Side-chain choices for a nanobody against an Enterobacterales DUF1488 protein

The surface this nanobody covers is a mostly helical patch on a DUF1488 domain-containing protein from Enterobacterales. It is rich in aspartate and glutamate, with arginine, aromatic and aliphatic side chains among them. All structures here, and all gains, losses and ties, are computed estimates rather than measurements.

The target sequence is: MNQAIQFPDREEWNVITRKVHFPVLINGMLAECTVSESLLHKRYSLNVEAISLFQDNRWDIEEEFEVLIKQDPDQESGTYSLPEDK

The starting nanobody (VHH) is: EVQLLESGGGEVQPGGSLRLSCAASGFTLSNYVMHWYRQAPGKQREWVSTIVPVGITLYASSVKGRFTISRDNAKNTLYLQMSSLRAEDTAVYYCAKLPPGGRGSGRSLYWGQGTLVTVKP

Numbering runs sequentially along each chain and follows no antibody scheme. In the starting model, the binder's CDR1 lies against target R43, Y44, D60, E63 and E64. CDR2 shares target R43 and E64 and extends over V67, L68, Q71 and P83, while CDR3 meets target Q55, D56 and W59. Every replacement is in the binder, and each variant is built from and compared with the current lead, initially the starting design.

The first variant is V to S at position 54, and its predicted classification is affinity-reducing. In CDR2, the valine rests on target P83 while its backbone hydrogen-bonds to target E64. With serine, the model finds no reliable placement for the binder, so there are no new contacts to read. Losing nonpolar surface against the proline is a plausible cause, though only an inference. Valine stays.

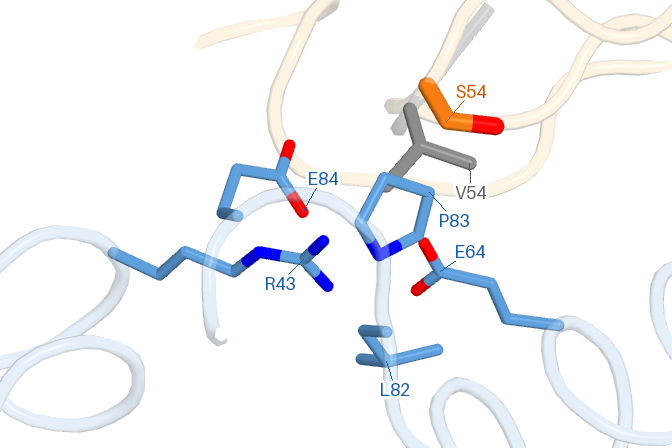
V to S at position 54, with the old side chain in gray, the new one in orange, and target residues including E64, L82 and P83 in blue. In every panel, a dashed line is a polar contact in that particular model; only those that persist from model to model count as bonds in the text.

If G to L at position 101 is made, binding is predicted to be comparable. This CDR3 glycine forms a backbone-to-backbone hydrogen bond with target D56. Leucine gives up that bond and lies against target W59 instead. The new hydrophobic contact may roughly pay for the lost polar one, and the replacement is not kept.

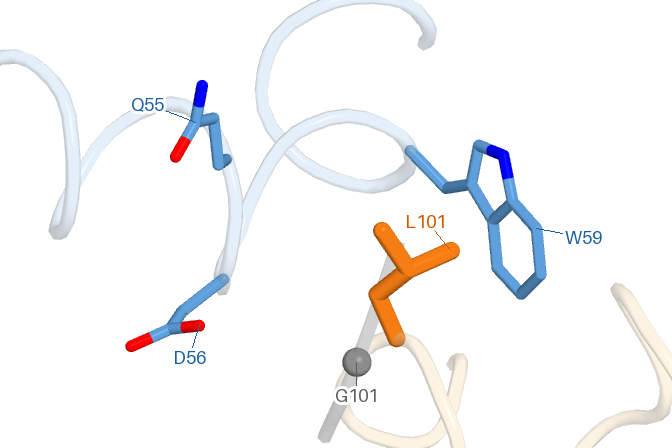
G to L at position 101, shown with target Q55, D56 and W59.

Bearing Y to H at position 32, the binder is predicted to bind more strongly. The CDR1 tyrosine sits against target Y44 and D60. Histidine leaves Y44 but stays on D60 and hydrogen-bonds to it, as a ring NH can readily do with a carboxylate. CDR3 also gains contacts: binder L98 meets target E63, binder P99 meets target W59, and the binder G101 backbone bonds to the W59 backbone. The benefit could come from either loop. This variant becomes the current lead.

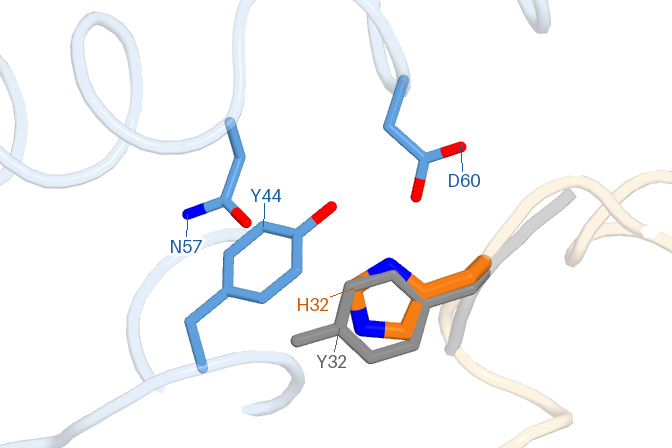
Y to H at position 32, shown with target Y44, N57 and D60.

With I to L at position 56 and G to R at position 104 in place, the target is predicted to be engaged better than by the current lead. In CDR2, leucine keeps the isoleucine's hydrophobic contacts with target V67 and L68 but releases Q71, which now hydrogen-bonds to the backbone of binder T57. In CDR3, the glycine has no lasting contact, and the arginine only grazes target W59. Elsewhere, binder L98 gains target D60 and binder V33 loses target E64. A better CDR2 fit or extra positive charge near an acidic surface could each help, but their effects cannot be separated. Both replacements are carried forward.

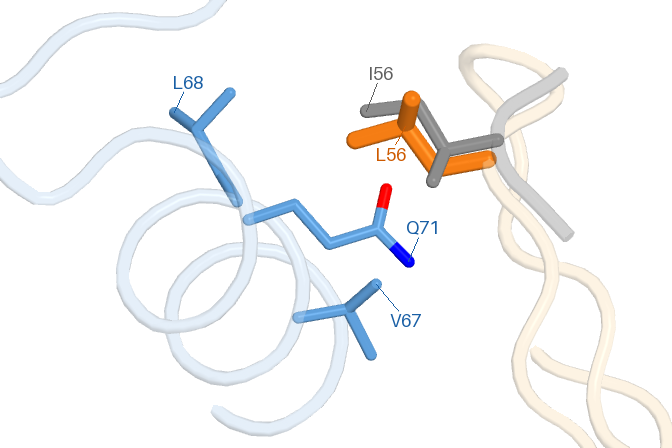
I to L at position 56, shown with target V67, L68 and Q71.

For P to A at position 99, the computed classification is affinity-neutral. The CDR3 proline lies on target W59, whereas alanine makes no consistent contact. Binder H32 also loses its packing against target D60, while the binder G101 backbone gains a hydrogen bond to that of target R58. These changes may offset each other, and the proline's contact looks dispensable here. The current lead keeps proline.

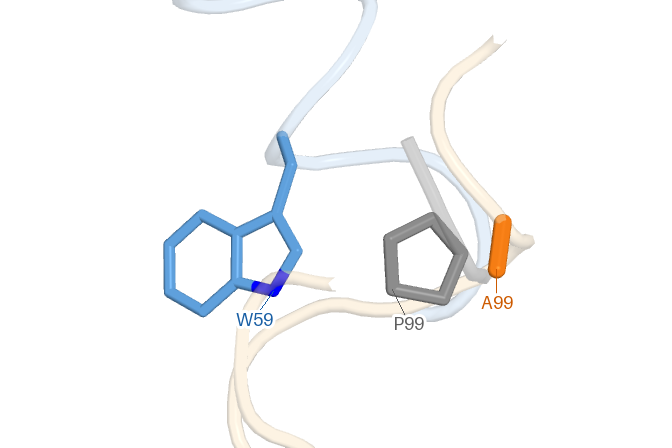
P to A at position 99, shown with target W59.

If V to T at position 52 is made, binding is expected to be far poorer. Threonine has nearly the shape of valine and touches the same target residues, E64 and V67, but swaps a methyl for a hydroxyl. The backbone hydrogen bond from binder V54 to target E64 disappears, and new contacts from binder L56 to target Q71 and binder L58 to target K70 do not compensate. The likely reading is that a polar group is costly in this packed part of CDR2 and unsettles the loop. Valine is retained.

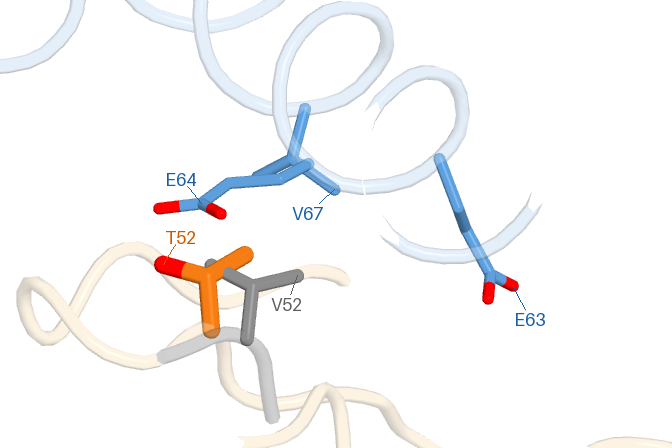
V to T at position 52, shown with target E63, E64 and V67.

Bearing G to F at position 102, the binder is predicted to bind less strongly. The CDR3 glycine hydrogen-bonds through its backbone to target W59, and phenylalanine keeps that bond while adding its ring against the tryptophan. Next door, binder R103 gains a salt bridge to target D9 but also comes close to the positive charge of target R58. That repulsion, or a strained loop, may outweigh the added contacts. The variant is dropped.

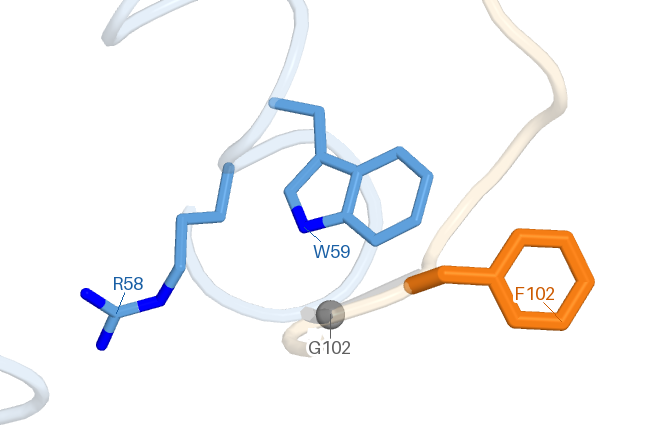
G to F at position 102, shown with target R58 and W59.

With P to I at position 53 in place, modelled engagement of the target is far worse than with the current lead. The CDR2 proline fits against target R43 and E64, and the isoleucine variant has no trustworthy docked arrangement. Proline is compact and restricts the backbone, so a larger branched residue may both crowd the site and change the turn. Proline remains.

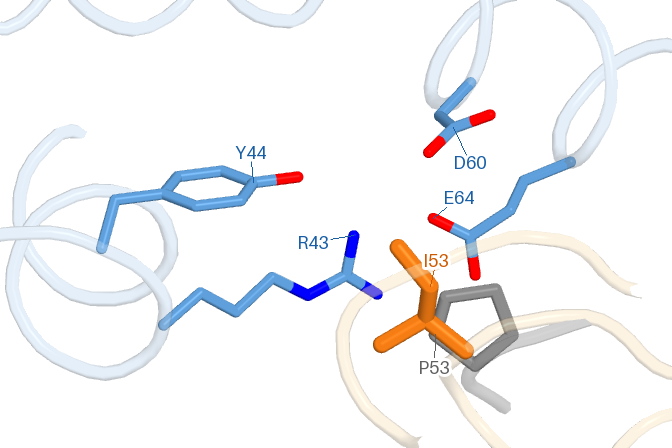
P to I at position 53, shown with target R43, Y44, D60 and E64.

The variant with P to A at position 53 is classed by the prediction as affinity-reducing. Alanine only brushes target R43 and E64, where proline sits firmly. The penalty is milder than for isoleucine, but since a smaller and a larger residue both lose, the ring's particular shape or rigidity probably matters. The current lead is unchanged.

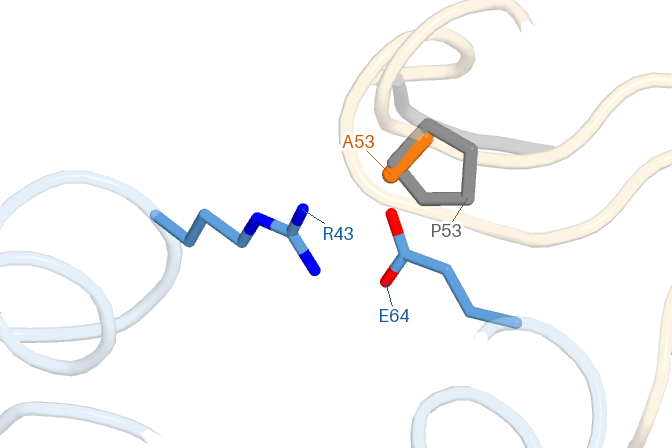
P to A at position 53, shown with target R43 and E64.

If G to M at position 101 is made, binding is predicted to be poorer. Methionine preserves the glycine's backbone bond to target D56 and adds packing against target D56, R58 and W59, so the contacts do not explain the loss. Together with the neutral leucine in an earlier background, this suggests that a large hydrophobic side chain offers no net benefit here. Glycine stays.

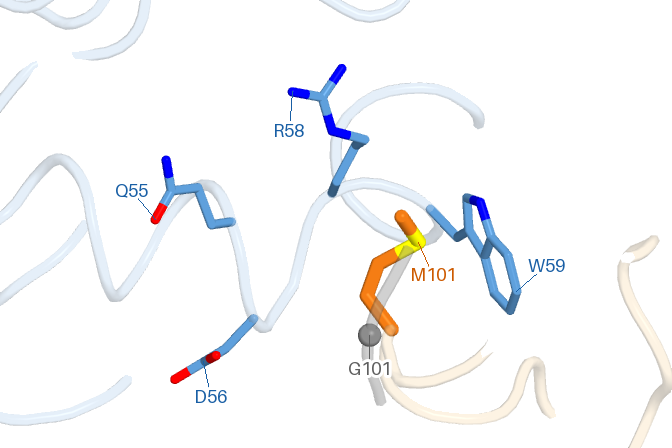
G to M at position 101, shown with target Q55, D56, R58 and W59.

Bearing H to Y at position 32, a return to the starting residue, the binder is computed to bind with about the same strength. Tyrosine gives up the hydrogen bond to target D60 and again lies against target Y44 and D60, while binder P99 loses target W59. The earlier advantage of histidine therefore seems to depend on context, since it is not evident with binder L56 and R104 present. Histidine remains in the current lead.

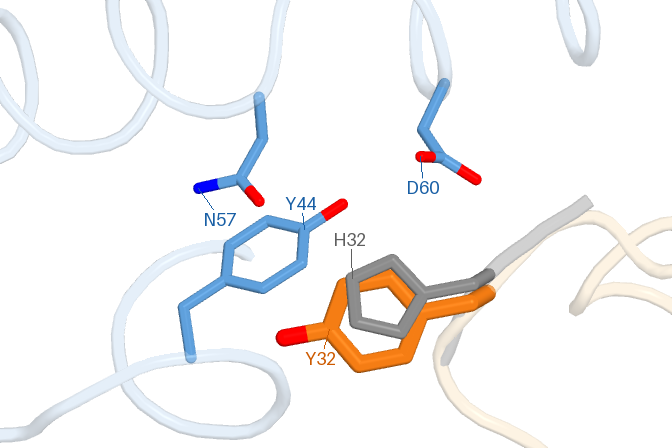
H to Y at position 32, shown with target Y44, N57 and D60.

With V to Y at position 54 and R to V at position 103 in place, the target is predicted to be engaged far less well than by the current lead. There, binder V54 bonds through its backbone to target E64 and nestles against target E64, L82 and P83. Binder R103 lies on target W59 and forms a salt bridge with target E62. The variant cannot be positioned with confidence. Tyrosine may be too bulky for its site, and valine cannot form the salt bridge, but the loss cannot be assigned to either alone. Neither is kept.

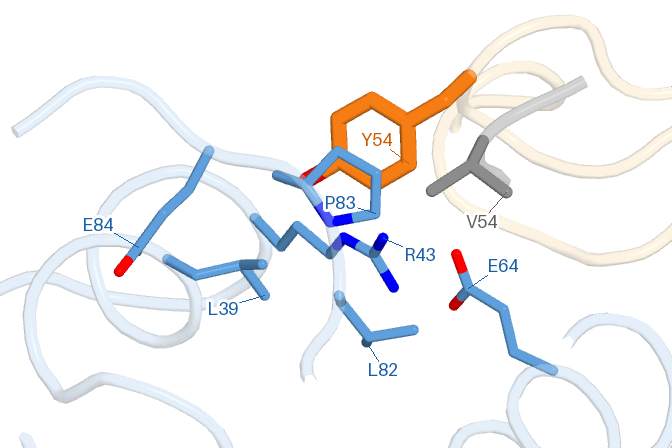
V to Y at position 54, shown with target residues including R43, E64, L82 and P83.

For V to T at position 52 combined with V to I at position 54, the predicted classification is affinity-reducing. Threonine again keeps the contacts with target E64 and V67. Isoleucine holds only target P83, without the valine's backbone bond to E64 or its packing against E64 and L82. Binder V33 regains target E64, but binder L98 loses target D60 and binder P99 loses target W59. The drop is smaller than for threonine alone, so isoleucine may partly cushion it, which does not show that isoleucine would help by itself. Both valines stay.

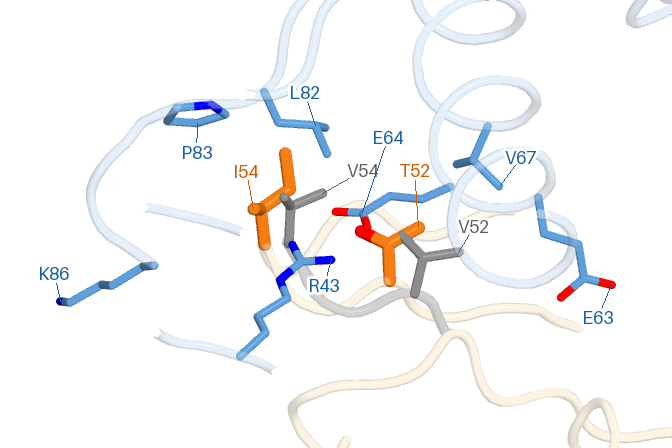
V to T at position 52 and V to I at position 54, shown with target residues including E64, V67, L82 and P83.

If N to M at position 31 is made, binding is expected to be poorer. The CDR1 asparagine touches target R43 and hydrogen-bonds to its backbone. Methionine keeps the touch but has no amide with which to make the bond, the simplest explanation for the loss. Binder L98 also loses target D60, while binder L56 gains target Q71. Asparagine is retained.

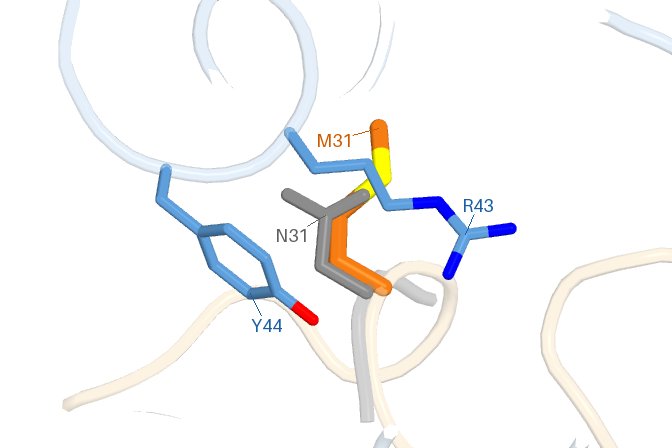
N to M at position 31, shown with target R43 and Y44.

Bearing G to K at position 102, the binder is predicted to bind far more strongly. The glycine's backbone bond to target W59 gives way to a lysine salt bridge with target D9 and packing against target R58. Binder R103 gains salt bridges to target E63 and E66, and binder L109 settles against target W59. With phenylalanine at this position, it is R103 that reaches D9, close to a like charge. Lysine appears to satisfy D9 itself and leave its neighbor free for the glutamates. This variant becomes the current lead.

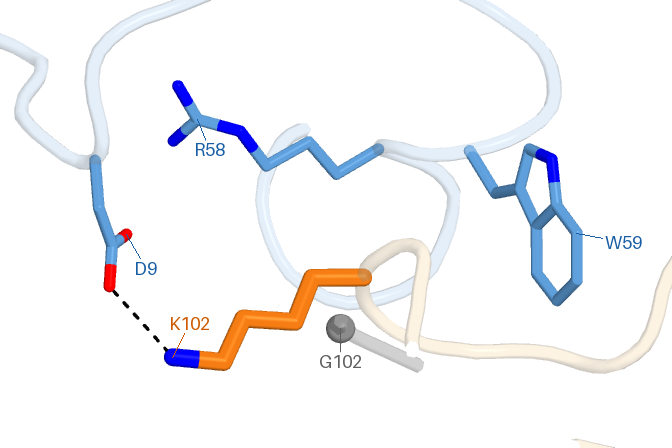
G to K at position 102, shown with target D9, R58 and W59.

With K to R at position 102 in place, the target is predicted to be engaged about as well as by the current lead. Arginine reproduces both the salt bridge to target D9 and the contact with target R58. This suggests that the useful feature is a positive charge on a long side chain, whichever residue supplies it. Lysine stays.

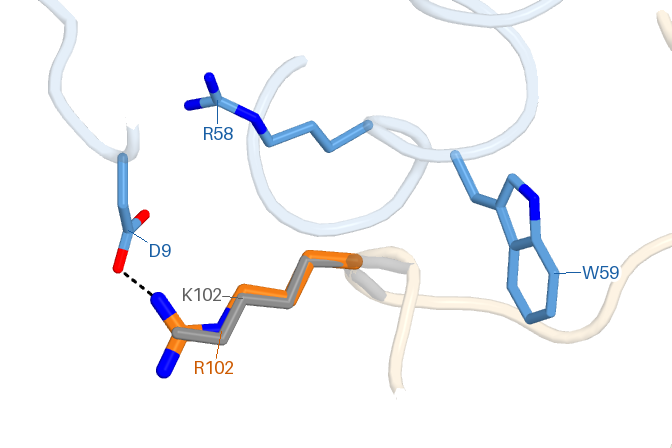
K to R at position 102, shown with target D9, R58 and W59.

For P to H at position 100, the computed classification is strongly affinity-reducing. The proline only skims target D56, and histidine has no persistent contact. Their neighbors change more: binder L98 loses target D60, and binder G101 loses its backbone bonds to target D56 and W59. The proline probably holds CDR3 in a shape that allows those interactions, and it is retained.

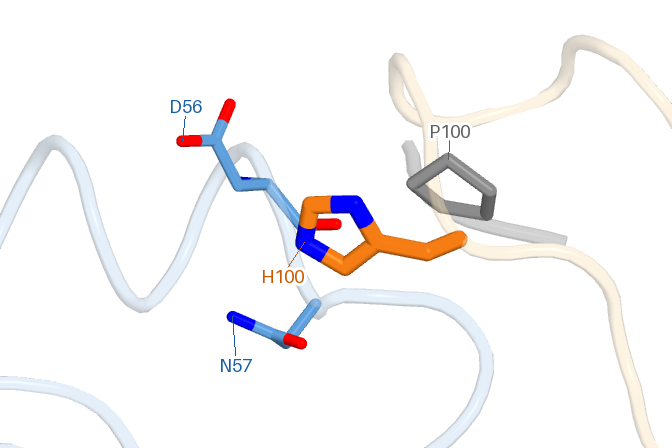
P to H at position 100, shown with target D56 and N57.

The best design overall carries Y to H at position 32, I to L at position 56, G to K at position 102 and G to R at position 104. It is predicted to bind far better than the starting nanobody, and its interface is modelled with confidence.

Its sequence is: EVQLLESGGGEVQPGGSLRLSCAASGFTLSNHVMHWYRQAPGKQREWVSTIVPVGLTLYASSVKGRFTISRDNAKNTLYLQMSSLRAEDTAVYYCAKLPPGKRRSGRSLYWGQGTLVTVKP

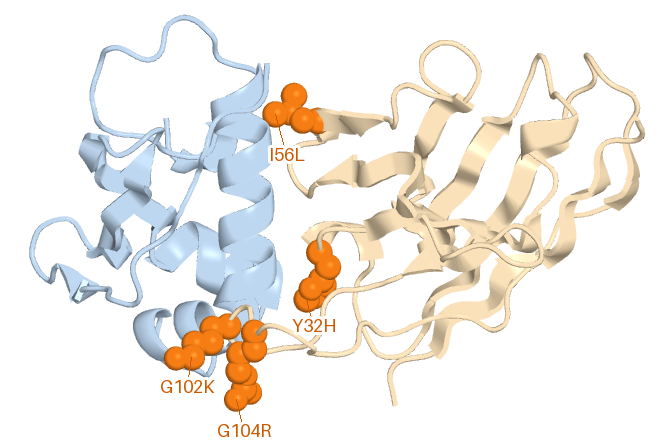
The whole final complex, with the target in pale blue, the binder in pale orange and the side chains that differ from the start as orange spheres.

On this target, the predictions favor long, positively charged CDR3 side chains that reach specific acids: lysine or arginine at binder position 102 for target D9, beside binder R103 on target E63 and E66. Binder L98, P99, R103, R107 and L109 gather around target W59, but adding hydrophobic bulk at binder position 101 or 102 brings no predicted gain. Proline is favored at position 100 despite its faint contact, and glycine suffices for the backbone bonds at 101.

In CDR2, the predictions favor compact nonpolar residues, with binder V52, P53 and V54 around target E64, and binder L56 and L58 covering the patch at target V67. In CDR1, they favor hydrogen bonding from binder N31 to the target R43 backbone, and accept histidine or tyrosine at position 32 against target D60. Binder V33 and H35 also bond to target D60 and E63, respectively, though neither is varied. The changes to avoid are polar replacements for the CDR2 valines, removal of the amide at position 31, and loss of the prolines at positions 53 and 100.